# Nanobody variants against a bacterial Mor transcription activator domain-containing protein

Target sequence: MSDVLVEFIREEIYQEGMRRGLDPKNALDTASVVEARIRQTFGGHEMYIHAMKKGARNQLIFADFSGNNHDQVCLKWGISRRTLQRIVADSYGAR

Starting nanobody (VHH) binder, numbered sequentially along the chain: QVQLVESGGGSVQAGGSLRLSCAASGTIDGSFIMGWFRQAPGKEREGVAALSTSSGSTYYADSVKGRFTVSLDNAKNTVYLQMNSLKPEDTALYYCAALQFIWDPGGPAGVLAYWGQGTQVTVSA

Backbone model:
Amino acid sequence: MSDVLVEFIREEIYQEGMRRGLDPKNALDTASVVEARIRQTFGGHEMYIHAMKKGARNQLIFADFSGNNHDQVCLKWGISRRTLQRIVADSYGAR
Amino acid sequence: QVQLVESGGGSVQAGGSLRLSCAASGTIDGSFIMGWFRQAPGKEREGVAALSTSSGSTYYADSVKGRFTVSLDNAKNTVYLQMNSLKPEDTALYYCAALQFIWDPGGPAGVLAYWGQGTQVTVSA
Repeated sequence: MSDVLVEFIREEIYQEGMRRGLDPKNALDTASVVEARIRQTFGGHEMYIHAMKKGARNQLIFADFSGNNHDQVCLKWGISRRTLQRIVADSYGAR
Repeated sequence: QVQLVESGGGSVQAGGSLRLSCAASGTIDGSFIMGWFRQAPGKEREGVAALSTSSGSTYYADSVKGRFTVSLDNAKNTVYLQMNSLKPEDTALYYCAALQFIWDPGGPAGVLAYWGQGTQVTVSA
């Protein structure tokens, strides 16, 4: 994918975040995460790009976790077991 | 979830025109970037054109500027690529793609990408 197309996508995401009332840092961070994902993962018949705030991503990860499906959740979300254990602990407030 | 189905590919002589269509399942609202990509044999997939559904802004690759036009028909949930003055080097498998931005009250929750299966465009000298 050309740098110019990726910059177009990045700028449109940033501007949409600003229109929706995000503070400029969150809008910029979101656009930068999407840009990085697009540069790394372009190709194939179907592609999912996860460009989420850490908290929102972690909530979806926690919703997938059943207590005994660690390997499945880690594979699906591209995270380590340590990261999953931290997400689960943070979601339950056990620190 | 969105499914994308391309149509309108085919064979034409150089200088001819084709219009590609990309029908989306569900409503295309102001949370998408819709685009067209192409891949010729032995080459990397390249972006051809894109359209922001929120701003109406468009992107075109330098190789197609002035010849190709991307547009959206909201009533039909369909994105078009009008291809004029076609050249043999435009021969490729053309893909429709969409980026959907998922927005929660607290900010962006995610970005999903969708791809069509592709439609062949062949331009002979």

All structures and binding outcomes are computed predictions, not measurements.

## 1. p.Ala113Phe

Flag on p.Ala113Phe: probably little change in predicted affinity. In CDR3, Ala113 only grazes target Met47, whereas Phe packs against target Ile38 and Met47 and forms a backbone hydrogen bond with the latter. The pose shifts, and binder Ala109 bonds to the backbone of target Ala51. However, binder Leu99 and Pro108 lose target Ile9 and Thr30, respectively, which may cancel the gains. The starting design remains the incumbent.

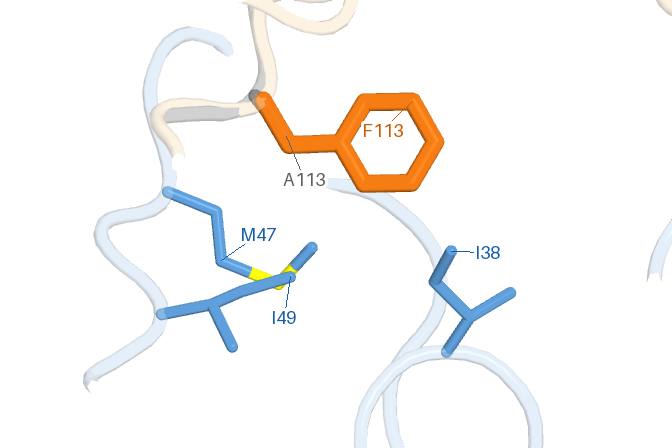
Binder p.Ala113Phe (old side chain gray, new orange) beside target Ile38, Met47 and Ile49 (blue), with the old binder superposed on the new pose. Each close-up shows one of several predicted models, with close polar atoms joined by dashes; the text goes by what most predictions agree on, which may be fewer bonds.

## 2. p.Pro108Val

Predicted consequence of p.Pro108Val: greatly strengthened binding. This CDR3 position trades packing on target Leu22 and Thr30 for Thr30 and Val34, and in the shifted pose binder Trp103 also reaches Thr30. Valine plausibly fits this largely nonpolar helix surface better while freeing the loop from proline's constraint. The variant becomes the incumbent.

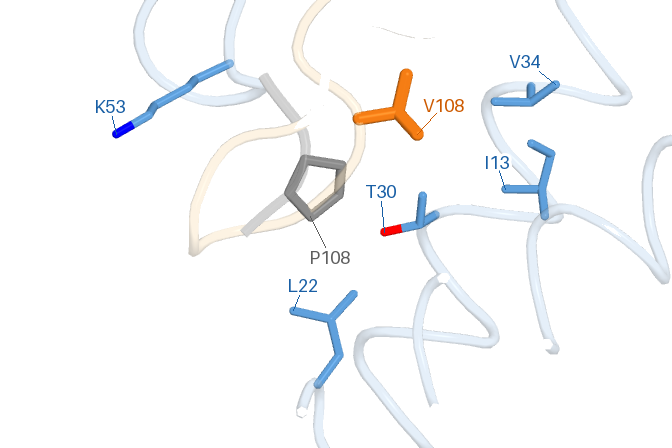
Binder p.Pro108Val with target Ile13, Leu22, Thr30, Val34 and Lys53.

## 3. p.Ile33Phe

Given p.Ile33Phe, the variant is expected to fall short of the incumbent in binding. Ile33 in CDR1 rests on target Ile9 and Glu12; Phe contacts Leu5, Phe8 and Ile9 instead. The binder moves, its Val108 gaining a backbone hydrogen bond to target Thr30 and its Ala50 losing target Phe8. The ring may be too bulky for this site.

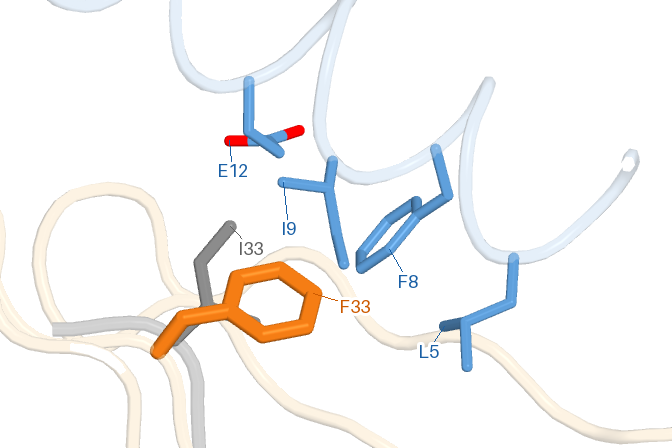
Binder p.Ile33Phe with target Leu5, Phe8, Ile9 and Glu12, the old binder superposed on the new pose.

## 4. p.Gly107Ile

With p.Gly107Ile in place, predicted binding falls sharply. Gly107 in CDR3 lies at the fringe of target Leu22 and Thr30, and Ile merely brushes Leu22. The pose changes, and binder Val108 loses target Val34. Glycine may permit a loop conformation that positions its neighbor.

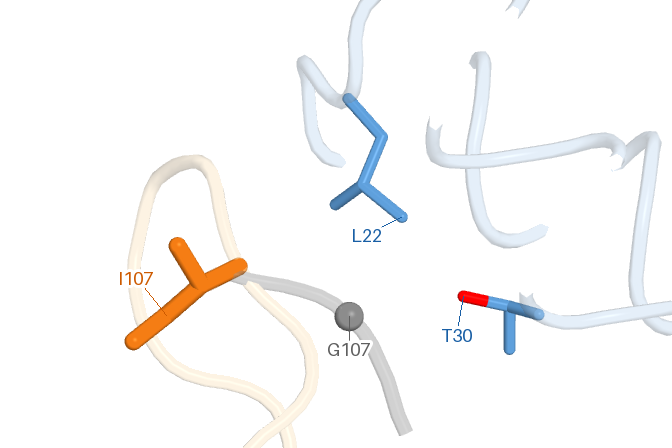
Binder p.Gly107Ile with target Leu22 and Thr30.

## 5. p.Pro105Leu

Relative to the incumbent, p.Pro105Leu makes the modelled interaction neither clearly stronger nor weaker. Both residues make only marginal contact with target Leu22, so this CDR3 side chain appears to contribute little. The edit is not kept.

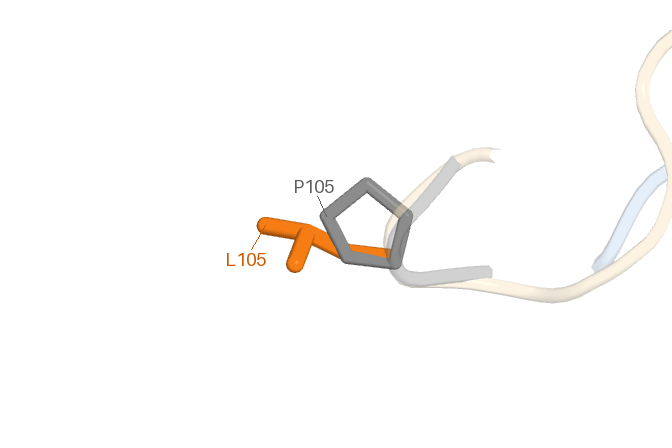
Binder p.Pro105Leu, with the old binder superposed on the new pose and no target residue near enough to draw.

## 6. p.Ile33Tyr

Flag on p.Ile33Tyr: a large predicted affinity loss. Isoleucine packs on target Ile9 and Glu12, but the tyrosine variant cannot be placed reliably, so its contacts are unknown. Together with variant 3, this suggests that aromatic rings fit poorly here.

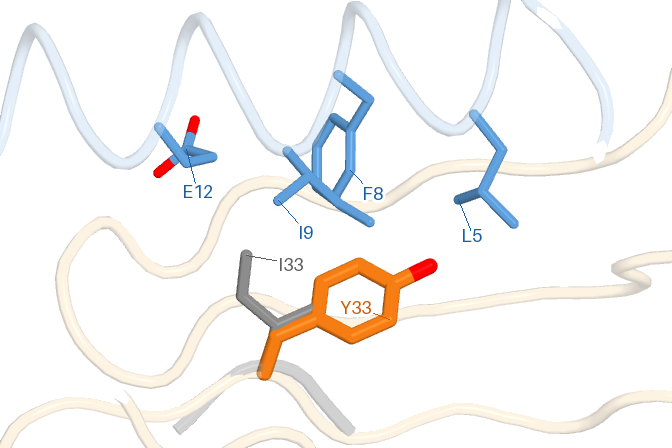
Binder p.Ile33Tyr superposed on the earlier design's pose, with target Leu5, Phe8, Ile9 and Glu12.

## 7. p.Leu112Ile

Predicted consequence of p.Leu112Ile: roughly preserved binding. Leu112 in CDR3 skims target Tyr48 and Ile49, while Ile packs on Tyr48. Binder Val108 exchanges its packing on target Thr30 for a backbone hydrogen bond. The two isomers seem about equally suitable, and the incumbent stands.

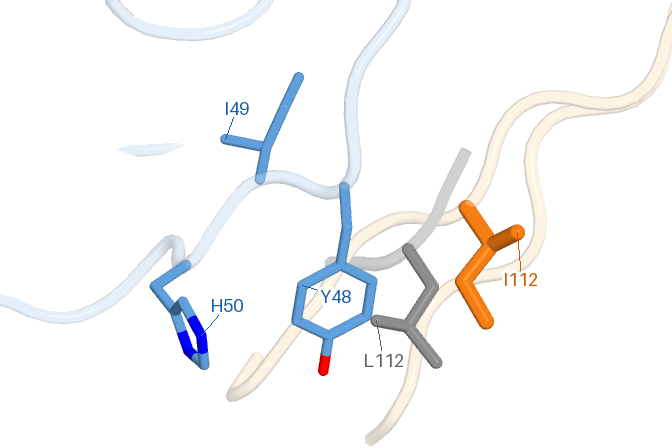
Binder p.Leu112Ile with target Tyr48, Ile49 and His50.

## 8. p.Gly107Met

Given p.Gly107Met, the variant is expected to bind far less well than the incumbent. Where Gly sat near target Leu22 and Thr30, Met packs on target Ala63 in an altered pose. Binder Trp103 loses target Thr30, and binder Val108 again loses target Val34. Both a branched and a flexible side chain thus appear to disturb the loop's fit.

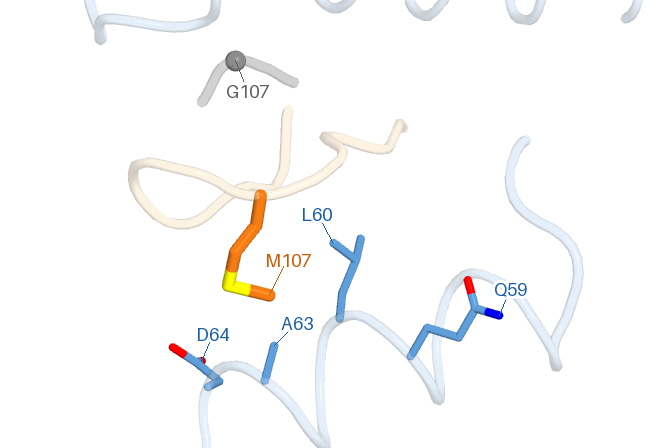
Binder p.Gly107Met with target Gln59, Leu60, Ala63 and Asp64, the old binder superposed on the new pose.

## 9. p.Ala109Val

With p.Ala109Val in place, predicted binding rises. Ala109 in CDR3 lightly touches target Ala51 and Met52, whereas Val has no persistent target contact. The pose shifts, and binder Val108 swaps packing on target Thr30 for a backbone hydrogen bond. That swap also occurs in variant 7 without benefit, so the contacts do not explain the gain. This variant becomes the incumbent.

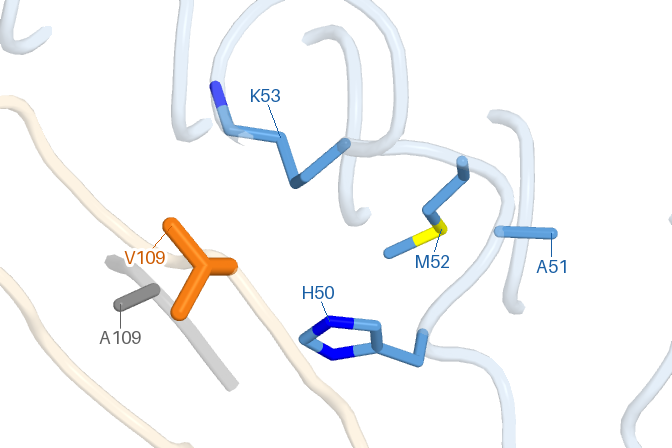
Binder p.Ala109Val with target His50, Ala51, Met52 and Lys53.

## 10. p.Phe101Leu

Relative to the incumbent, p.Phe101Leu makes the modelled interaction much weaker. Phe101 in CDR3 bridges target Ile13 and Val34; Leu keeps only Ile13. As the pose shifts, binder Leu99 gains target Ile9, and binder Val108 reverts from hydrogen bonding to packing on target Thr30. The smaller side chain probably fills this hydrophobic site less completely.

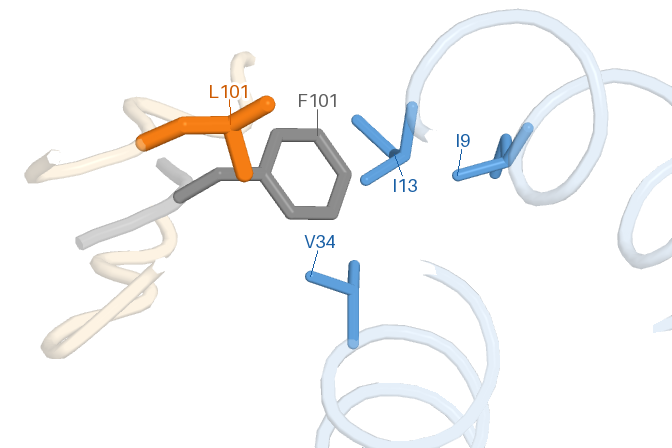
Binder p.Phe101Leu with target Ile9, Ile13 and Val34.

## 11. p.Ser54Phe/p.Ala113Phe

Flag on p.Ser54Phe/p.Ala113Phe: a predicted affinity gain. In CDR2, position 54 gives up a hydrogen bond to target Arg19 and packs on Ile13 and Glu16. Position 113, previously just grazing target Glu46, now packs on Ile38, Thr41 and Phe42. In the new pose, binder Ser57 loses its hydrogen bond to target Glu12, and binder Leu99 and Trp103 lose target Phe42 and Thr30, respectively.

Burial of nonpolar surface by the rings may outweigh these losses. Phe113 alone is about neutral in variant 1, but on a different background, so neither edit can take sole credit. Both pass into the new incumbent.

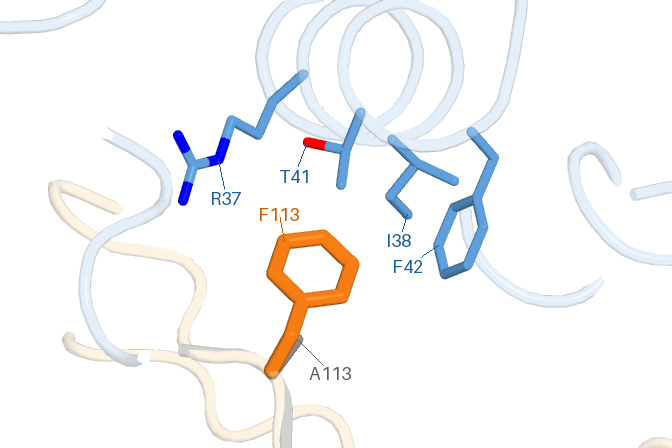
Binder p.Ala113Phe with target Arg37, Ile38, Thr41 and Phe42, the old binder superposed on the new pose.

## 12. p.Phe101Val

Predicted consequence of p.Phe101Val: weakened binding. Phe101 now spans target Ile9, Ile13 and Val34, of which Val retains only Ile13. With the shift in pose, target Glu12 packs against binder Phe54 instead of Ile33, and target Thr30 gains packing from binder Trp103 and Val108 but loses the latter's hydrogen bond. These adjustments apparently cannot replace the ring.

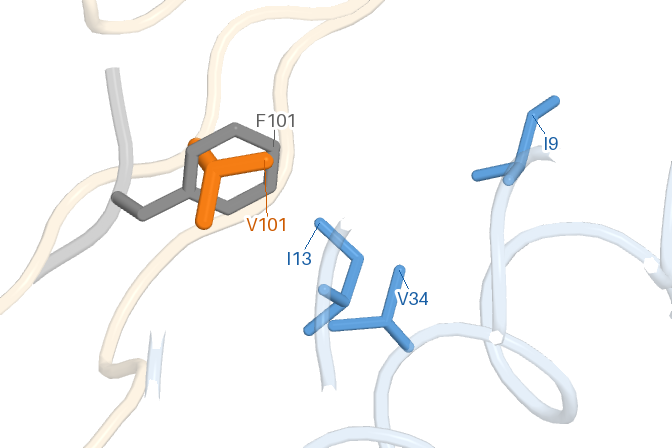
Binder p.Phe101Val with target Ile9, Ile13 and Val34.

## 13. p.Phe54Val/p.Val108Thr

Given p.Phe54Val/p.Val108Thr, the variant is expected to fall far short of the incumbent. Position 54 slides from target Ile13 and Glu16 to Gln15 and Glu16. The more polar Thr108 holds neither target Thr30 nor Val34. Binder Phe101 also loses Val34, and binder Trp103 loses target Ile13 and Glu16.

The shifted pose adds hydrogen bonds from binder Ser31 and Ser55 to target Glu16 and Glu12, respectively, and packs binder Arg45 on target Phe42. These seem poor compensation for the lost hydrophobic contacts, though the two edits cannot be separated.

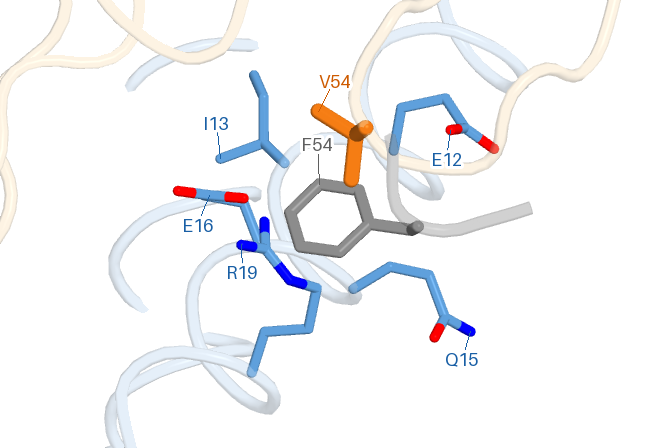
Binder p.Phe54Val with target Glu12, Ile13, Gln15, Glu16 and Arg19.

## 14. p.Tyr114Leu

With p.Tyr114Leu in place, predicted binding falls. Neither residue at this CDR3 position contacts the target consistently, although the pose shifts. Direct contacts offer no explanation; the ring may support the loop itself.

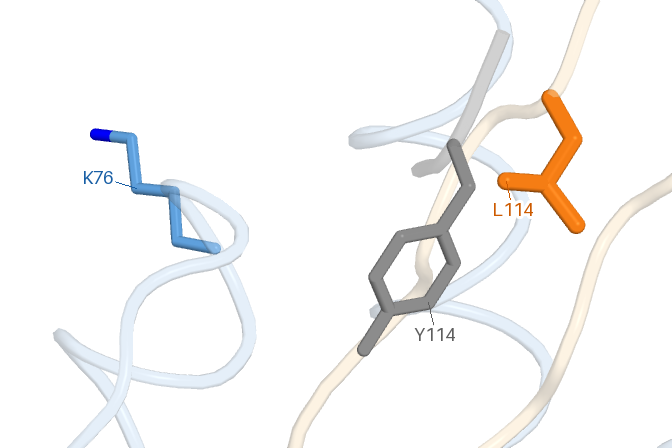
Binder p.Tyr114Leu with target Lys76.

## 15. p.Phe101Leu/p.Val109Ala

Relative to the incumbent, p.Phe101Leu/p.Val109Ala makes the modelled interaction weaker. Leu101 keeps target Ile13 and Val34 but loses Ile9, and position 109 has no stable contact before or after. The pose shifts, with the same exchanges around target Glu12 and Thr30 as in variant 12. The result agrees with variants 9 and 10, but each edit's share is unknown.

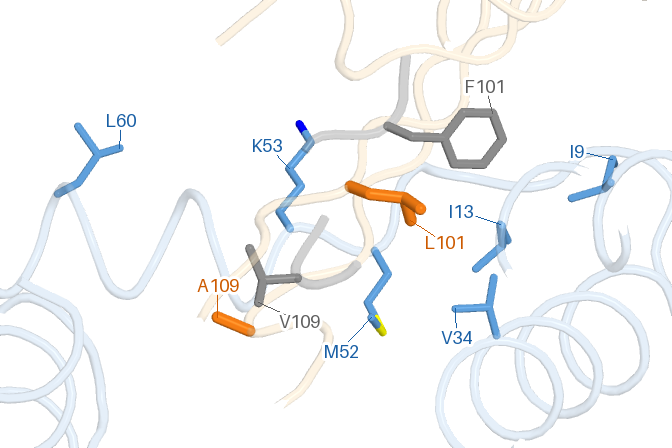
Binder p.Phe101Leu/p.Val109Ala with target Ile9, Ile13, Val34, Met52, Lys53 and Leu60.

## 16. p.Phe101Tyr

Flag on p.Phe101Tyr: a large predicted affinity loss. Tyr retains target Ile13 but loses Ile9 and Val34. Binder Phe54 moves from target Ile13 to Gln15, binder Ile33 gains target Phe8, and binder Ser31 hydrogen bonds to target Glu16. The added hydroxyl is probably hard to accommodate among aliphatic side chains, so an aromatic ring alone seems insufficient.

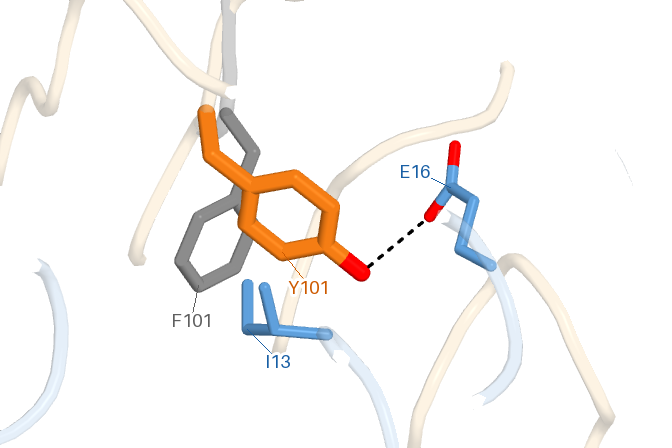
Binder p.Phe101Tyr with target Ile13 and Glu16, the old binder superposed on the new pose.

## 17. p.Tyr114Phe

Predicted consequence of p.Tyr114Phe: essentially preserved binding. Like Tyr, Phe makes no lasting target contact. Set against variant 14, this suggests that the ring matters and the hydroxyl does not. The incumbent is unchanged.

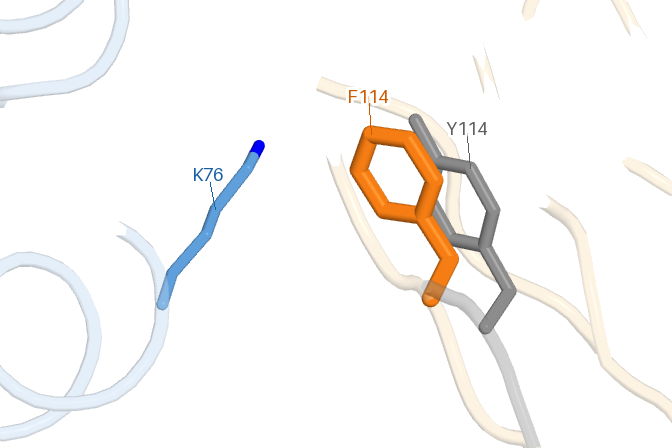
Binder p.Tyr114Phe with target Lys76.

## 18. p.Leu112Met

Given p.Leu112Met, the variant is expected to roughly equal the incumbent in binding. Leu112 now packs on target Lys76, which Met only brushes. As in variant 7, the position appears tolerant of similar hydrophobic residues. The edit is not kept.

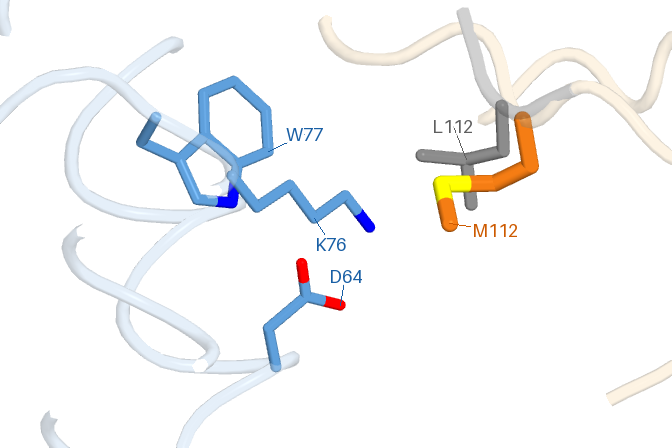
Binder p.Leu112Met with target Asp64, Lys76 and Trp77.

## 19. p.Phe54Arg/p.Phe113Val

With p.Phe54Arg/p.Phe113Val in place, predicted binding falls. Arg54 forms a salt bridge with target Glu12 and packs on Gln15 and Glu16, but gives up Ile13. Val113 keeps target Phe42 while losing Ile38 and Thr41. In the shifted pose, binder Ile33 gains target Phe8, and binder Phe37 and Leu99 gain target Phe42. The new contacts apparently do not make up for both rings, although neither edit is tested alone.

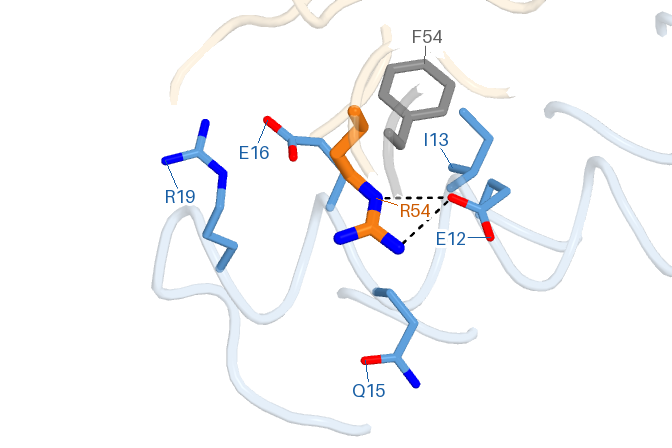
Binder p.Phe54Arg with target Glu12, Ile13, Gln15, Glu16 and Arg19.

## Final design

The best design is variant 11, carrying p.Ser54Phe/p.Pro108Val/p.Ala109Val/p.Ala113Phe. It is predicted to bind far better than the starting nanobody, with moderate confidence in the modelled interface.

Final sequence: QVQLVESGGGSVQAGGSLRLSCAASGTIDGSFIMGWFRQAPGKEREGVAALSTFSGSTYYADSVKGRFTVSLDNAKNTVYLQMNSLKPEDTALYYCAALQFIWDPGGVVGVLFYWGQGTQVTVSA

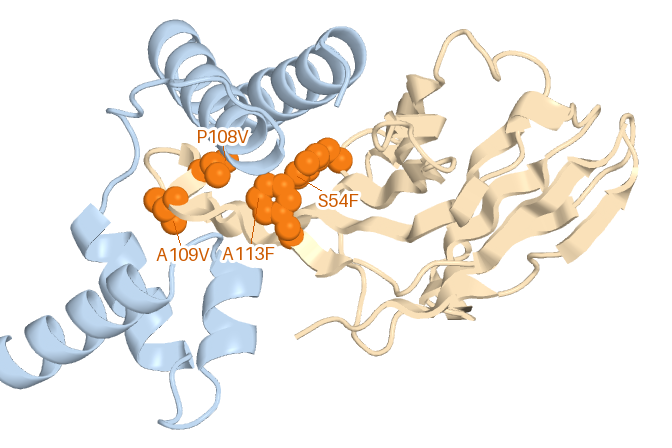
The final complex, with the target pale blue, the binder pale orange and side chains that differ from the start as orange spheres.

## What the predictions favor

The predictions favor close hydrophobic packing against the target's helices. The patch formed by target Ile9, Ile13 and Val34 prefers Phe at binder position 101. Beside it, the models favor Val108 against target Thr30 and Val34, and aliphatic Ile33 against target Ile9 and Glu12. Phe54, on target Ile13 and Glu16, and Phe113, on target Ile38, Thr41 and Phe42, are favored as a pair.

Other binder contacts are present in the final model but untested by edits. Ser52 and Ser55 hydrogen bond to target Glu12, and Trp103 lies along target Ile13, Glu16, Gly17 and Arg20. Phe37 and Tyr59 cover the target's N-terminal end, and Trp115 meets target Phe42.

Within CDR3, the models also prefer Gly107, Val109 and an aromatic residue at 114, perhaps for loop shape, while positions 105 and 112 tolerate the hydrophobic replacements tried. They disfavor aromatic rings at 33, bulky side chains at 107, and either a smaller side chain or an added hydroxyl at 101. Variants that gain hydrogen bonds or a salt bridge while giving up the hydrophobic contacts of these key residues are also predicted to bind less well.